# A nanobody against MobB from Halalkalibacter wakoensis

An aspartate in a loop of MobB, molybdopterin-guanine dinucleotide biosynthesis protein B from Halalkalibacter wakoensis, marks the site studied here. The site also takes in hydrophobic side chains and the target's acidic C-terminal end. All structures and binding outcomes below are in silico predictions, not measurements.

Target sequence: MGQHRRILQVVGYQNSGKTTLMETLISRCSELGMKVATVKHHGHATPQTNEATGKDSVRHQQAGADMTAVEGGGSLQIHVKQPSWSLDDILKLYENFSPDVILVEGFKKAPYPKVVLLRGEEDVSLIETATNIECVITWGNVQSMQAQRHSFPIFSINSPSTYTDYILQKLSDEK

Starting nanobody: QVQLVESGGGLVQPGRSLRLSCAASGYTFSRRWMAWYRQAPGKQRELVASIFDSGNTYYADSVKGRFTISRDNGKNTVYLQMNSLKPEDTAVYYCNVILIPYWGQGTQVTVSS

Computed backbone of the complex, before any changes:
């Protein structure tokens, strides 16, 4: 059995508010003094590393390095290419740094505790396919969703302090 | 029912040290996020130090290098070692399980010449 880790996913379709919620959670955890790690899943094969210019590490990559690192002033940037990266691969790398919390934007099919953001009723299928849902936050009608008995609470996007406090409380629970 | 009991406060001269203790009954700290807060007269309660189940610690800038938070899981107790005390450290000190609204009576620390 691996080390017990406090992991929370924030999932939803594009423009559902994932990044805003991630930023809020990061800020709240950081204000408490936590070491916060984040992961974001980019759902398209967009070359995020192609835009680094003026760096000698890019020249190392162009010469064929599969892994490059740049360190300075206590900041470390690592670039690693391989055919695919799973969330579990990334979480294993993070074990070396002992984060207090790992906040994950995306990775809808992963099994970790998650907050699901819905733009409205058109996104409801996400609840049906997601596992380990801690709560749902919707831009749509909360009452119509609450009428369906769910094992998790449903919040309005317009109640940010309410659902943020709930999420942090669930994250602080150990078991 | 959780009970948090802070102790170890007192009146001391500047430059001296105190060690605060926080003990709990009915609640196990070992995997919880714990903190010390303080509240001076007329001011908002402020975070002083945190300790997480990872072993990581955090200190407010005003106490960094002078205060040390620690815990003894066998005794279910959290400590705050306060060295090089200054008049500005005068406050009631509270321990707290982070994000859980249980507050004890606190312990008064007064630093005065």
């Amino acid at each position: 059995m691996g080390q017990h880790r406090r992991i929370l996913q924030v999932v939803g379709y594009q423009n559902s508010g994932k990044t805003t919620l991630m930023e809020t959670l990061i800020s709240r955890c950081s204000e408490l003094g936590m070491k916060v790690a984040t992961v974001k899943h980019h759902g398209h094969a967009t070359p995020q590393t192609n835009e680094a210019t003026g760096k000698d590490s890019v020249r190392h990559q162009q010469a064929g390095a599969d892994m490059t690192a740049v360190e300075g002033g206590g900041s470390l940037q690592i670039h690693v290419k391989q055919p695919s990266w799973s969330l579990d691969d990334i979480l294993k790398l993070y074990e070396n740094f002992s984060p207090d919390v790992i906040l994950v934007e995306g990775f809808k099919k992963a099994p970790y505790p998650k907050v699901v953001l819905l733009r409205g009723e058109e996104d409801v299928s996400l609840i049906e396919t997601a596992t380990n849902i801690e709560c749902v936050i919707t831009w749509g009608n909360v009452q119509s969703m609450q009428a369906q008995r769910h094992s998790f609470p449903i919040f309005s996007i317009n109640s940010p302090s309410t659902y943020t406090d709930y999420i942090l409380q669930k994250l602080s629970d150990e078991k | 029912q959780v009970q948090l009991v802070e102790s170890g406060g007192g009146l001391v001269q500047p430059g001296r040290s105190l060690r605060l203790s926080c003990a709990a009954s009915g609640y196990t700290f070992s995997r919880r996020w714990m903190a010390w807060y303080r509240q001076a007269p007329g001011k908002q309660r402020e975070l002083v130090a945190s300790i997480f189940d990872s072993g990581n610690t955090y200190y407010a800038d005003s106490v960094k290098g002078r205060f040390t938070i620690s815990r003894d899981n066998g005794k279910n107790t959290v400590y705050l070692q306060m060295n090089s005390l200054k008049p500005e450290d005068t406050a009631v000190y509270y321990c707290n399980v982070i994000l859980i609204p249980y507050w004890g009576q606190g312990t008064q620390v007064t630093v005065s010449s």

Numbering is sequential along each chain and follows no antibody scheme. Each step makes one swap in the incumbent, the best design so far, and is compared with it.

## CDR2 and the target's loops

Step 1 changes phenylalanine 52 to methionine in CDR2, where the ring rests against target Gly33, Met34 and Asp100. Predicted binding by the variant falls far behind the incumbent's. Methionine reaches Met34 and Asp100 but loses Gly33, suggesting that a flat ring covers the exposed glycine backbone better than a flexible chain.

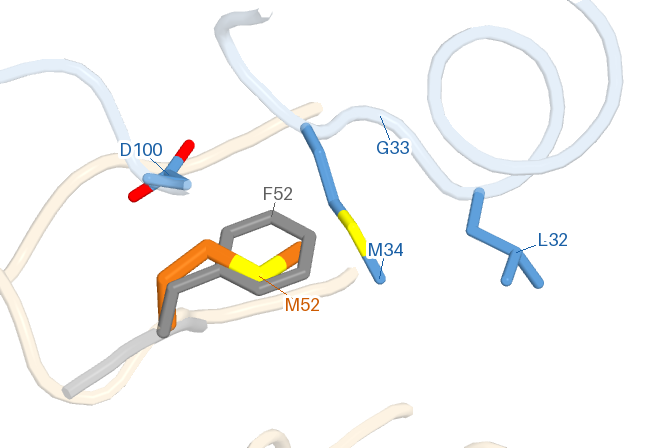
Phenylalanine 52 to methionine near target Gly33, Met34 and Asp100, with the old side chain gray, the new one orange and target residues blue. Each close-up shows one of several predicted models, with close polar atoms joined by dashes; the discussion ignores those that don't recur across predictions.

Step 2 changes asparagine 56 to lysine. This CDR2 amide hydrogen-bonds to target Asp100, which it also leans on, and to the Ser98 backbone. In our computational screen, the swap weakens binding greatly. No reliable pose emerges. Although its charge complements aspartate, lysine may be too long to reproduce the amide's bonds.

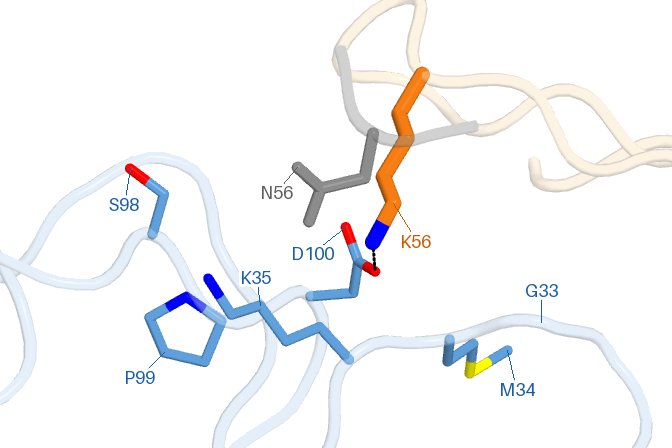
Asparagine 56 to lysine near target Lys35, Ser98 and Asp100.

Step 3 changes tyrosine 58 to histidine, replacing a CDR2 ring that lies against target Gly33. The variant shows essentially unchanged predicted binding and is not kept. Histidine also meets Gly33, so a smaller ring seems sufficient.

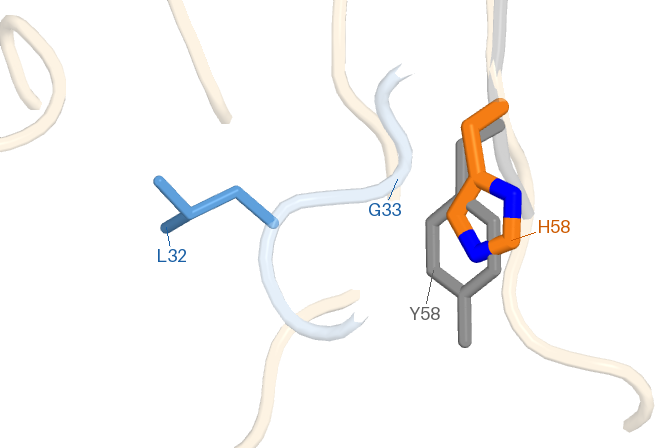
Tyrosine 58 to histidine beside target Leu32 and Gly33.

## CDR1 and the neighboring CDR2 ring

Step 4 changes arginine 32 to tyrosine in CDR1, where the arginine hydrogen-bonds to the backbone of target Ser172. Modelled binding trails that of the incumbent. Tyrosine finds no lasting contact, and the missing bond may account for the decline.

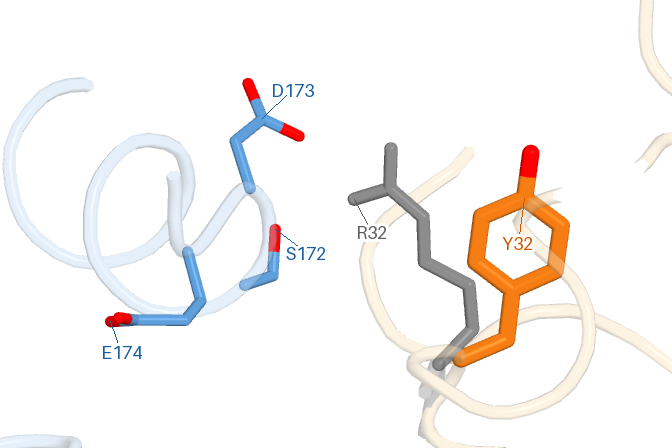
Arginine 32 to tyrosine near target Ser172, Asp173 and Glu174.

Step 5 changes tryptophan 33 to tyrosine. This CDR1 indole nestles against target Arg6, Met34, Leu171 and Ser172. The swap is predicted to weaken binding severely. The variant cannot be placed with confidence, perhaps because a single ring is too small to span these residues.

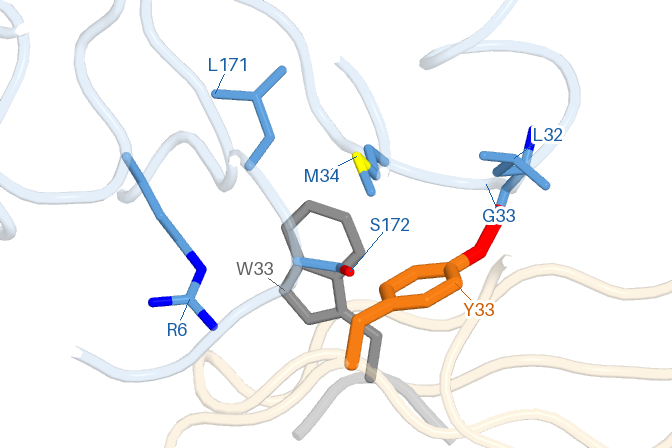
Tryptophan 33 to tyrosine among target Arg6, Met34, Leu171 and Ser172.

Step 6 changes phenylalanine 52 to tyrosine, adding a hydroxyl to the ring on target Gly33, Met34 and Asp100. The variant shows poorer computed binding. Tyrosine keeps those contacts and gains a hydrogen bond to the target's Leu32 backbone, but binder Asp53 now lies close to target Glu174. Repulsion between these acids may outweigh the added bond.

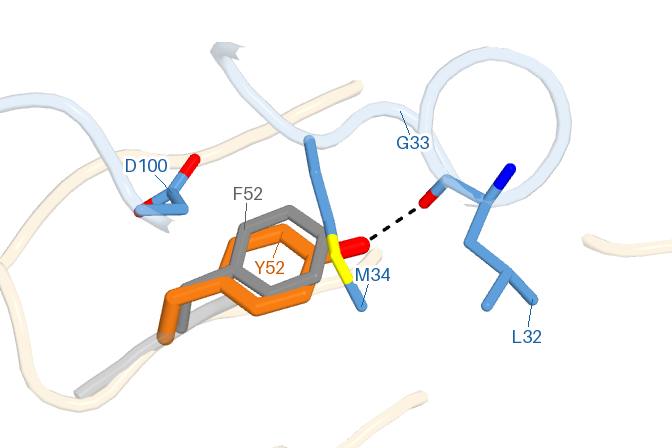
Phenylalanine 52 to tyrosine near target Leu32, Gly33, Met34 and Asp100.

## CDR3 and the target's C-terminal end

Step 7 changes isoleucine 100 to glutamine in CDR3, where isoleucine only grazes target Gln169. Predicted binding surpasses that of the incumbent, and the swap is carried forward. Glutamine hydrogen-bonds to target Gln169, including its backbone, and to Ser172 and Asp173, while binder Leu99 gains contact with Ser172. An amide that both donates and accepts hydrogen bonds probably suits this polar patch better than a hydrocarbon.

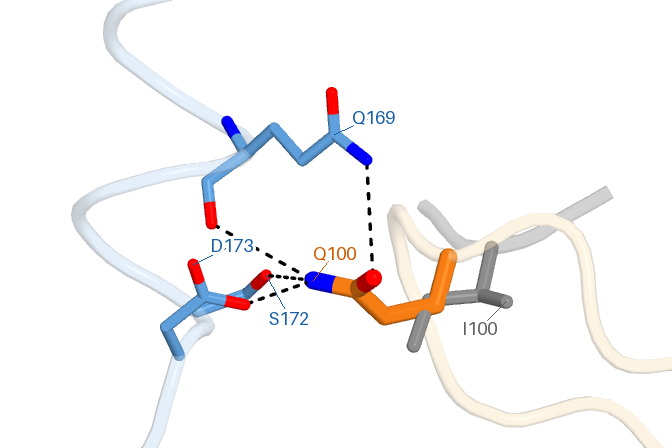
Isoleucine 100 to glutamine beside target Gln169, Ser172 and Asp173.

## CDR2 from Arg6 to Asp100 of the target

Step 8 changes serine 54 to threonine at a hydroxyl that bonds to target Asp100. In our computational screen, the swap strengthens binding, and it joins the incumbent. Threonine preserves the hydrogen bond and also presses against Asp100, so its methyl group likely makes the fit snugger.

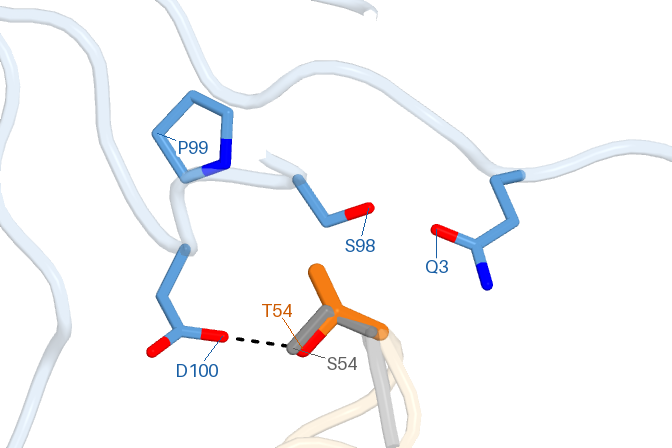
Serine 54 to threonine near target Ser98, Pro99 and Asp100.

Step 9 changes tyrosine 58 to tryptophan, enlarging the ring over target Gly33. The variant shows about the same predicted binding, so tyrosine stays. Like histidine, tryptophan simply rests on Gly33, and ring size appears to matter little.

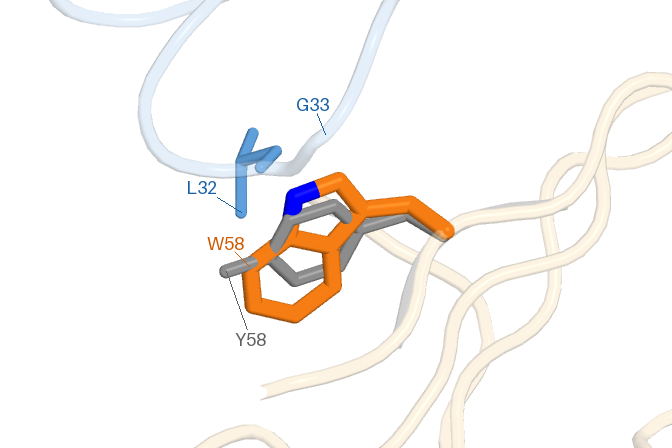
Tyrosine 58 to tryptophan beside target Leu32 and Gly33.

Step 10 changes asparagine 56 to phenylalanine, removing the amide bonded to target Ser98 and Asp100. Computed binding drops far below the incumbent's. As with lysine, no dependable pose is found. A bulky ring without hydrogen-bonding groups is probably a poor match for these polar partners.

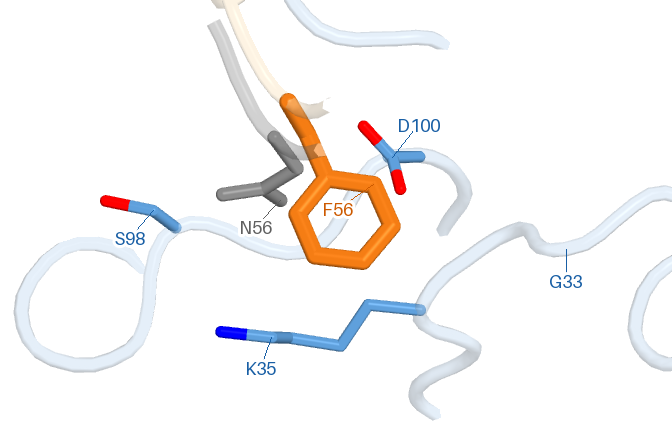
Asparagine 56 to phenylalanine near target Lys35, Ser98 and Asp100.

Step 11 changes aspartate 53 to glycine at the salt bridge with target Arg6. The swap is predicted to weaken binding sharply. Glycine merely brushes target His4, and binder Thr54 gains contact with target Arg5. Binder Ser50 loses its bond to the target's Leu32 backbone, while binder Leu99 and Gln100 both part from Ser172. Losing the charge pair, perhaps along with loop rigidity, seems to unsettle the wider interface.

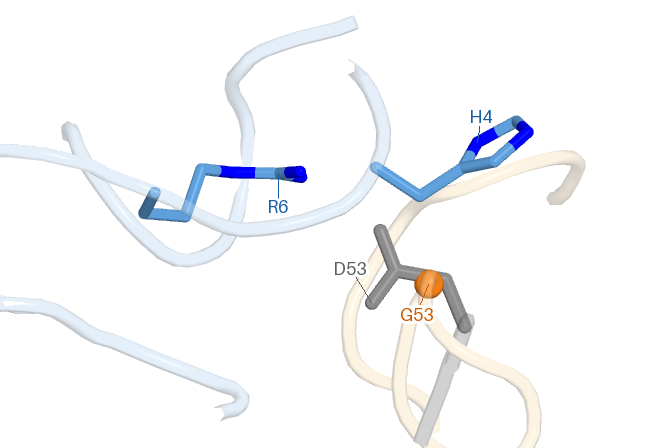
Aspartate 53 to glycine near target His4 and Arg6.

## The target's helices and the surrounding binder loops

Step 12 changes leucine 99 to phenylalanine in CDR3, where leucine touches target Leu32, Leu168 and Ser172. The variant shows better predicted binding and becomes the incumbent. The ring keeps these partners and extends to target Arg28, Cys29 and Met34, while binder Tyr58 gains contact with Leu32. Phenylalanine probably fills this largely hydrophobic surface between the helices more completely.

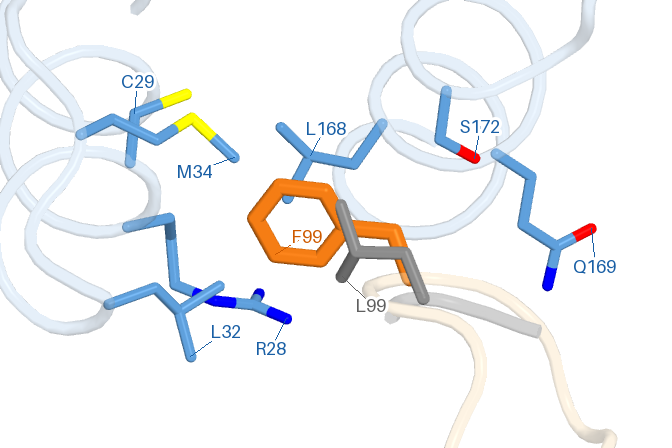
Leucine 99 to phenylalanine among target Arg28, Cys29, Leu32, Met34, Leu168 and Ser172.

Step 13 changes arginine 32 to tyrosine again, in the updated incumbent. Besides bonding to the target's Ser172 backbone, the arginine now forms a salt bridge with Asp173 and touches Glu174. Modelled binding resembles that of the incumbent, which is retained. Tyrosine again makes no stable contact. The contacts do not explain why the swap now costs so little, though the revised design may depend less on this position.

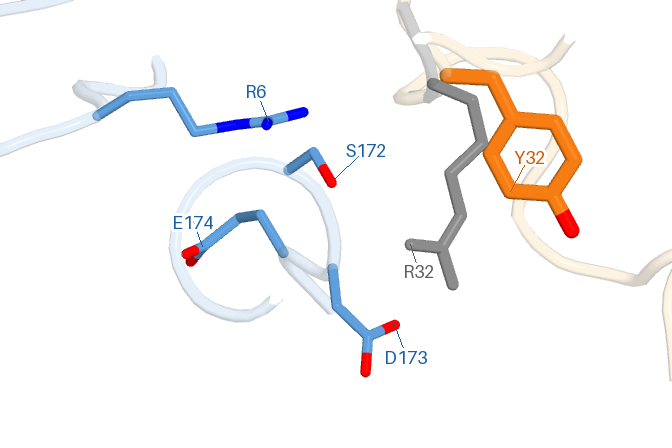
Arginine 32 to tyrosine near target Arg6, Ser172, Asp173 and Glu174.

Step 14 changes phenylalanine 99 to methionine, replacing the ring that spans target Arg28, Cys29, Leu32, Met34, Leu168 and Ser172. In our computational screen, the swap weakens binding. Methionine reaches only the residues that leucine did, and binder Gln100 loses its bond to the target's Gln169 backbone. The breadth of the ring, beyond hydrophobicity alone, appears to count.

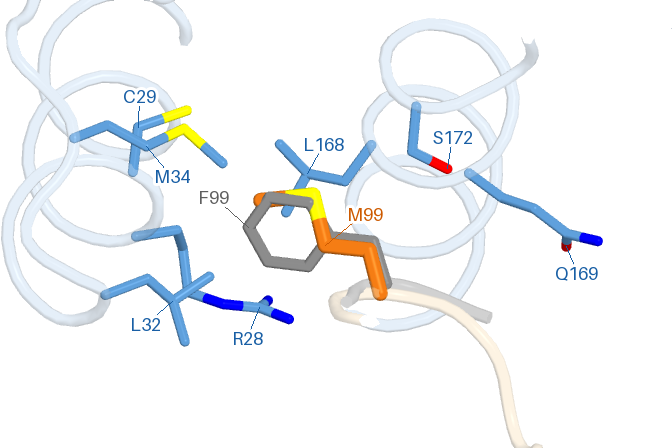
Phenylalanine 99 to methionine among target Arg28, Cys29, Leu32, Met34 and Leu168.

Step 15 changes threonine 28 to arginine at a CDR1 position with no consistent target contact. The variant shows much the same computed binding and is set aside. Arginine finds no partner either, presumably because the position lies outside the interface.

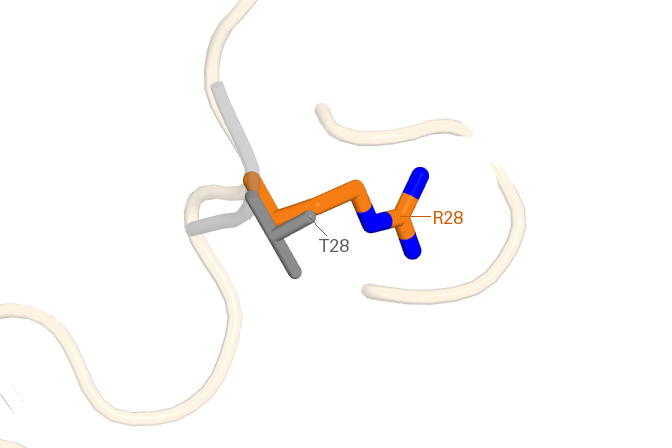
Threonine 28 to arginine, with no target residue close enough to draw.

Step 16 changes isoleucine 98 to threonine in CDR3. The isoleucine sits against target Leu32, and its backbone hydrogen-bonds to Ser172. Predicted binding falls well short of the incumbent's, a large loss. Threonine only skims Ser172. Binder Arg31 and Arg32 no longer lean on target Glu174, and binder Gln100 loses its bond to Asp173. A smaller, polar side chain likely gives up hydrophobic support that positions these other contacts.

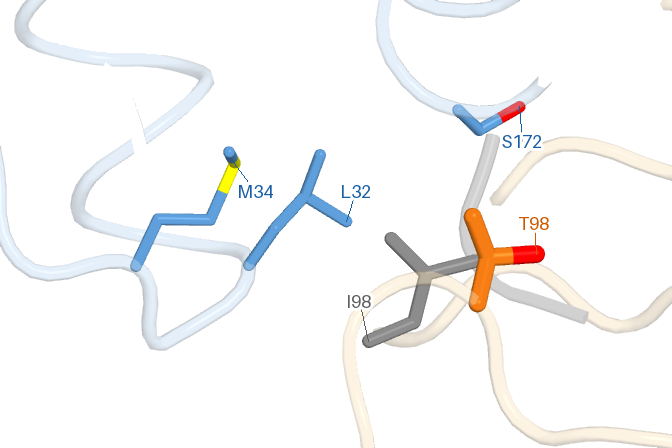
Isoleucine 98 to threonine near target Leu32, Met34 and Ser172.

Step 17 changes asparagine 56 to leucine, a nonpolar residue similar in size to the CDR2 amide bonded to target Ser98 and Asp100. The swap is predicted to weaken binding greatly. Leucine makes only glancing contact with target Gly33, Lys35 and Asp100. Binder Gln100 gains a bond to target Gln169, but binder Asp53 comes close to the like-charged Asp100. Together with lysine and phenylalanine, this suggests that the position needs both the amide's short reach and its hydrogen bonds.

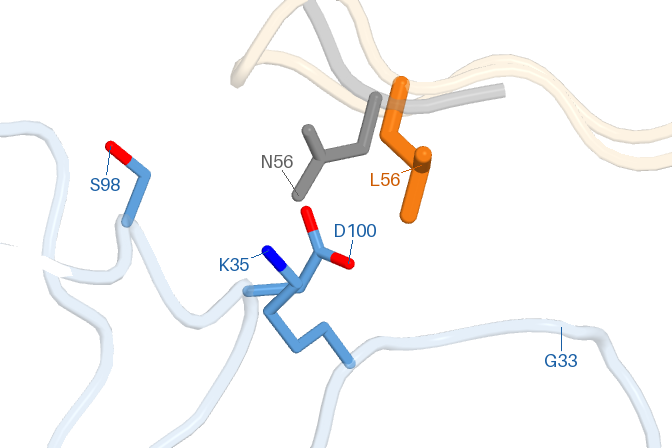
Asparagine 56 to leucine near target Gly33, Lys35, Ser98 and Asp100.

## The interface as a whole

The best design combines serine 54 to threonine, leucine 99 to phenylalanine and isoleucine 100 to glutamine. Its interface is modelled with confidence, and its predicted binding far exceeds that of the starting nanobody.

Final sequence: QVQLVESGGGLVQPGRSLRLSCAASGYTFSRRWMAWYRQAPGKQRELVASIFDTGNTYYADSVKGRFTISRDNGKNTVYLQMNSLKPEDTAVYYCNVIFQPYWGQGTQVTVSS

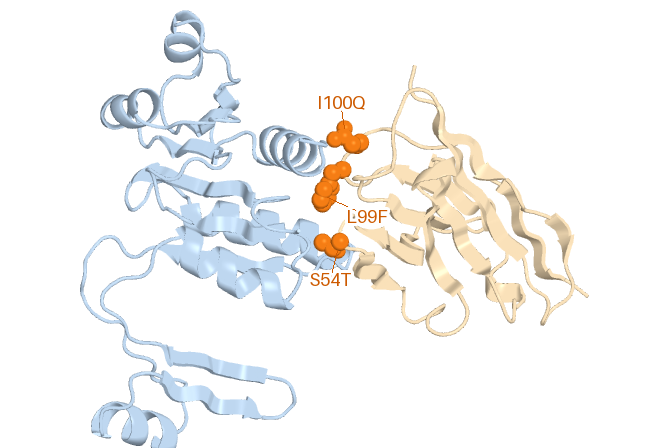
The final complex, with the target pale blue, the binder pale orange and the side chains that differ from the start as orange spheres.

The predictions favor broad hydrophobic cover for target Leu32, Gly33, Met34 and their neighbors, supplied by binder Trp33, Phe52, Ile98 and Phe99. Around this patch they favor short, well-matched polar groups: binder Asn56 and Thr54 at target Asp100, binder Asp53 opposite Arg6, and binder Gln100 at Gln169, Ser172 and Asp173. Binder position 58 accepts each ring tried and position 28 tolerates arginine, while the value of binder Arg32 depends on the surrounding design.

The predictions argue against shrinking the hydrophobic side chains, exchanging their rings for flexible chains, or adding a hydroxyl to Phe52. They also disfavor removing the salt bridge to target Arg6 or replacing the binder's Asn56 amide with a long, bulky or nonpolar group.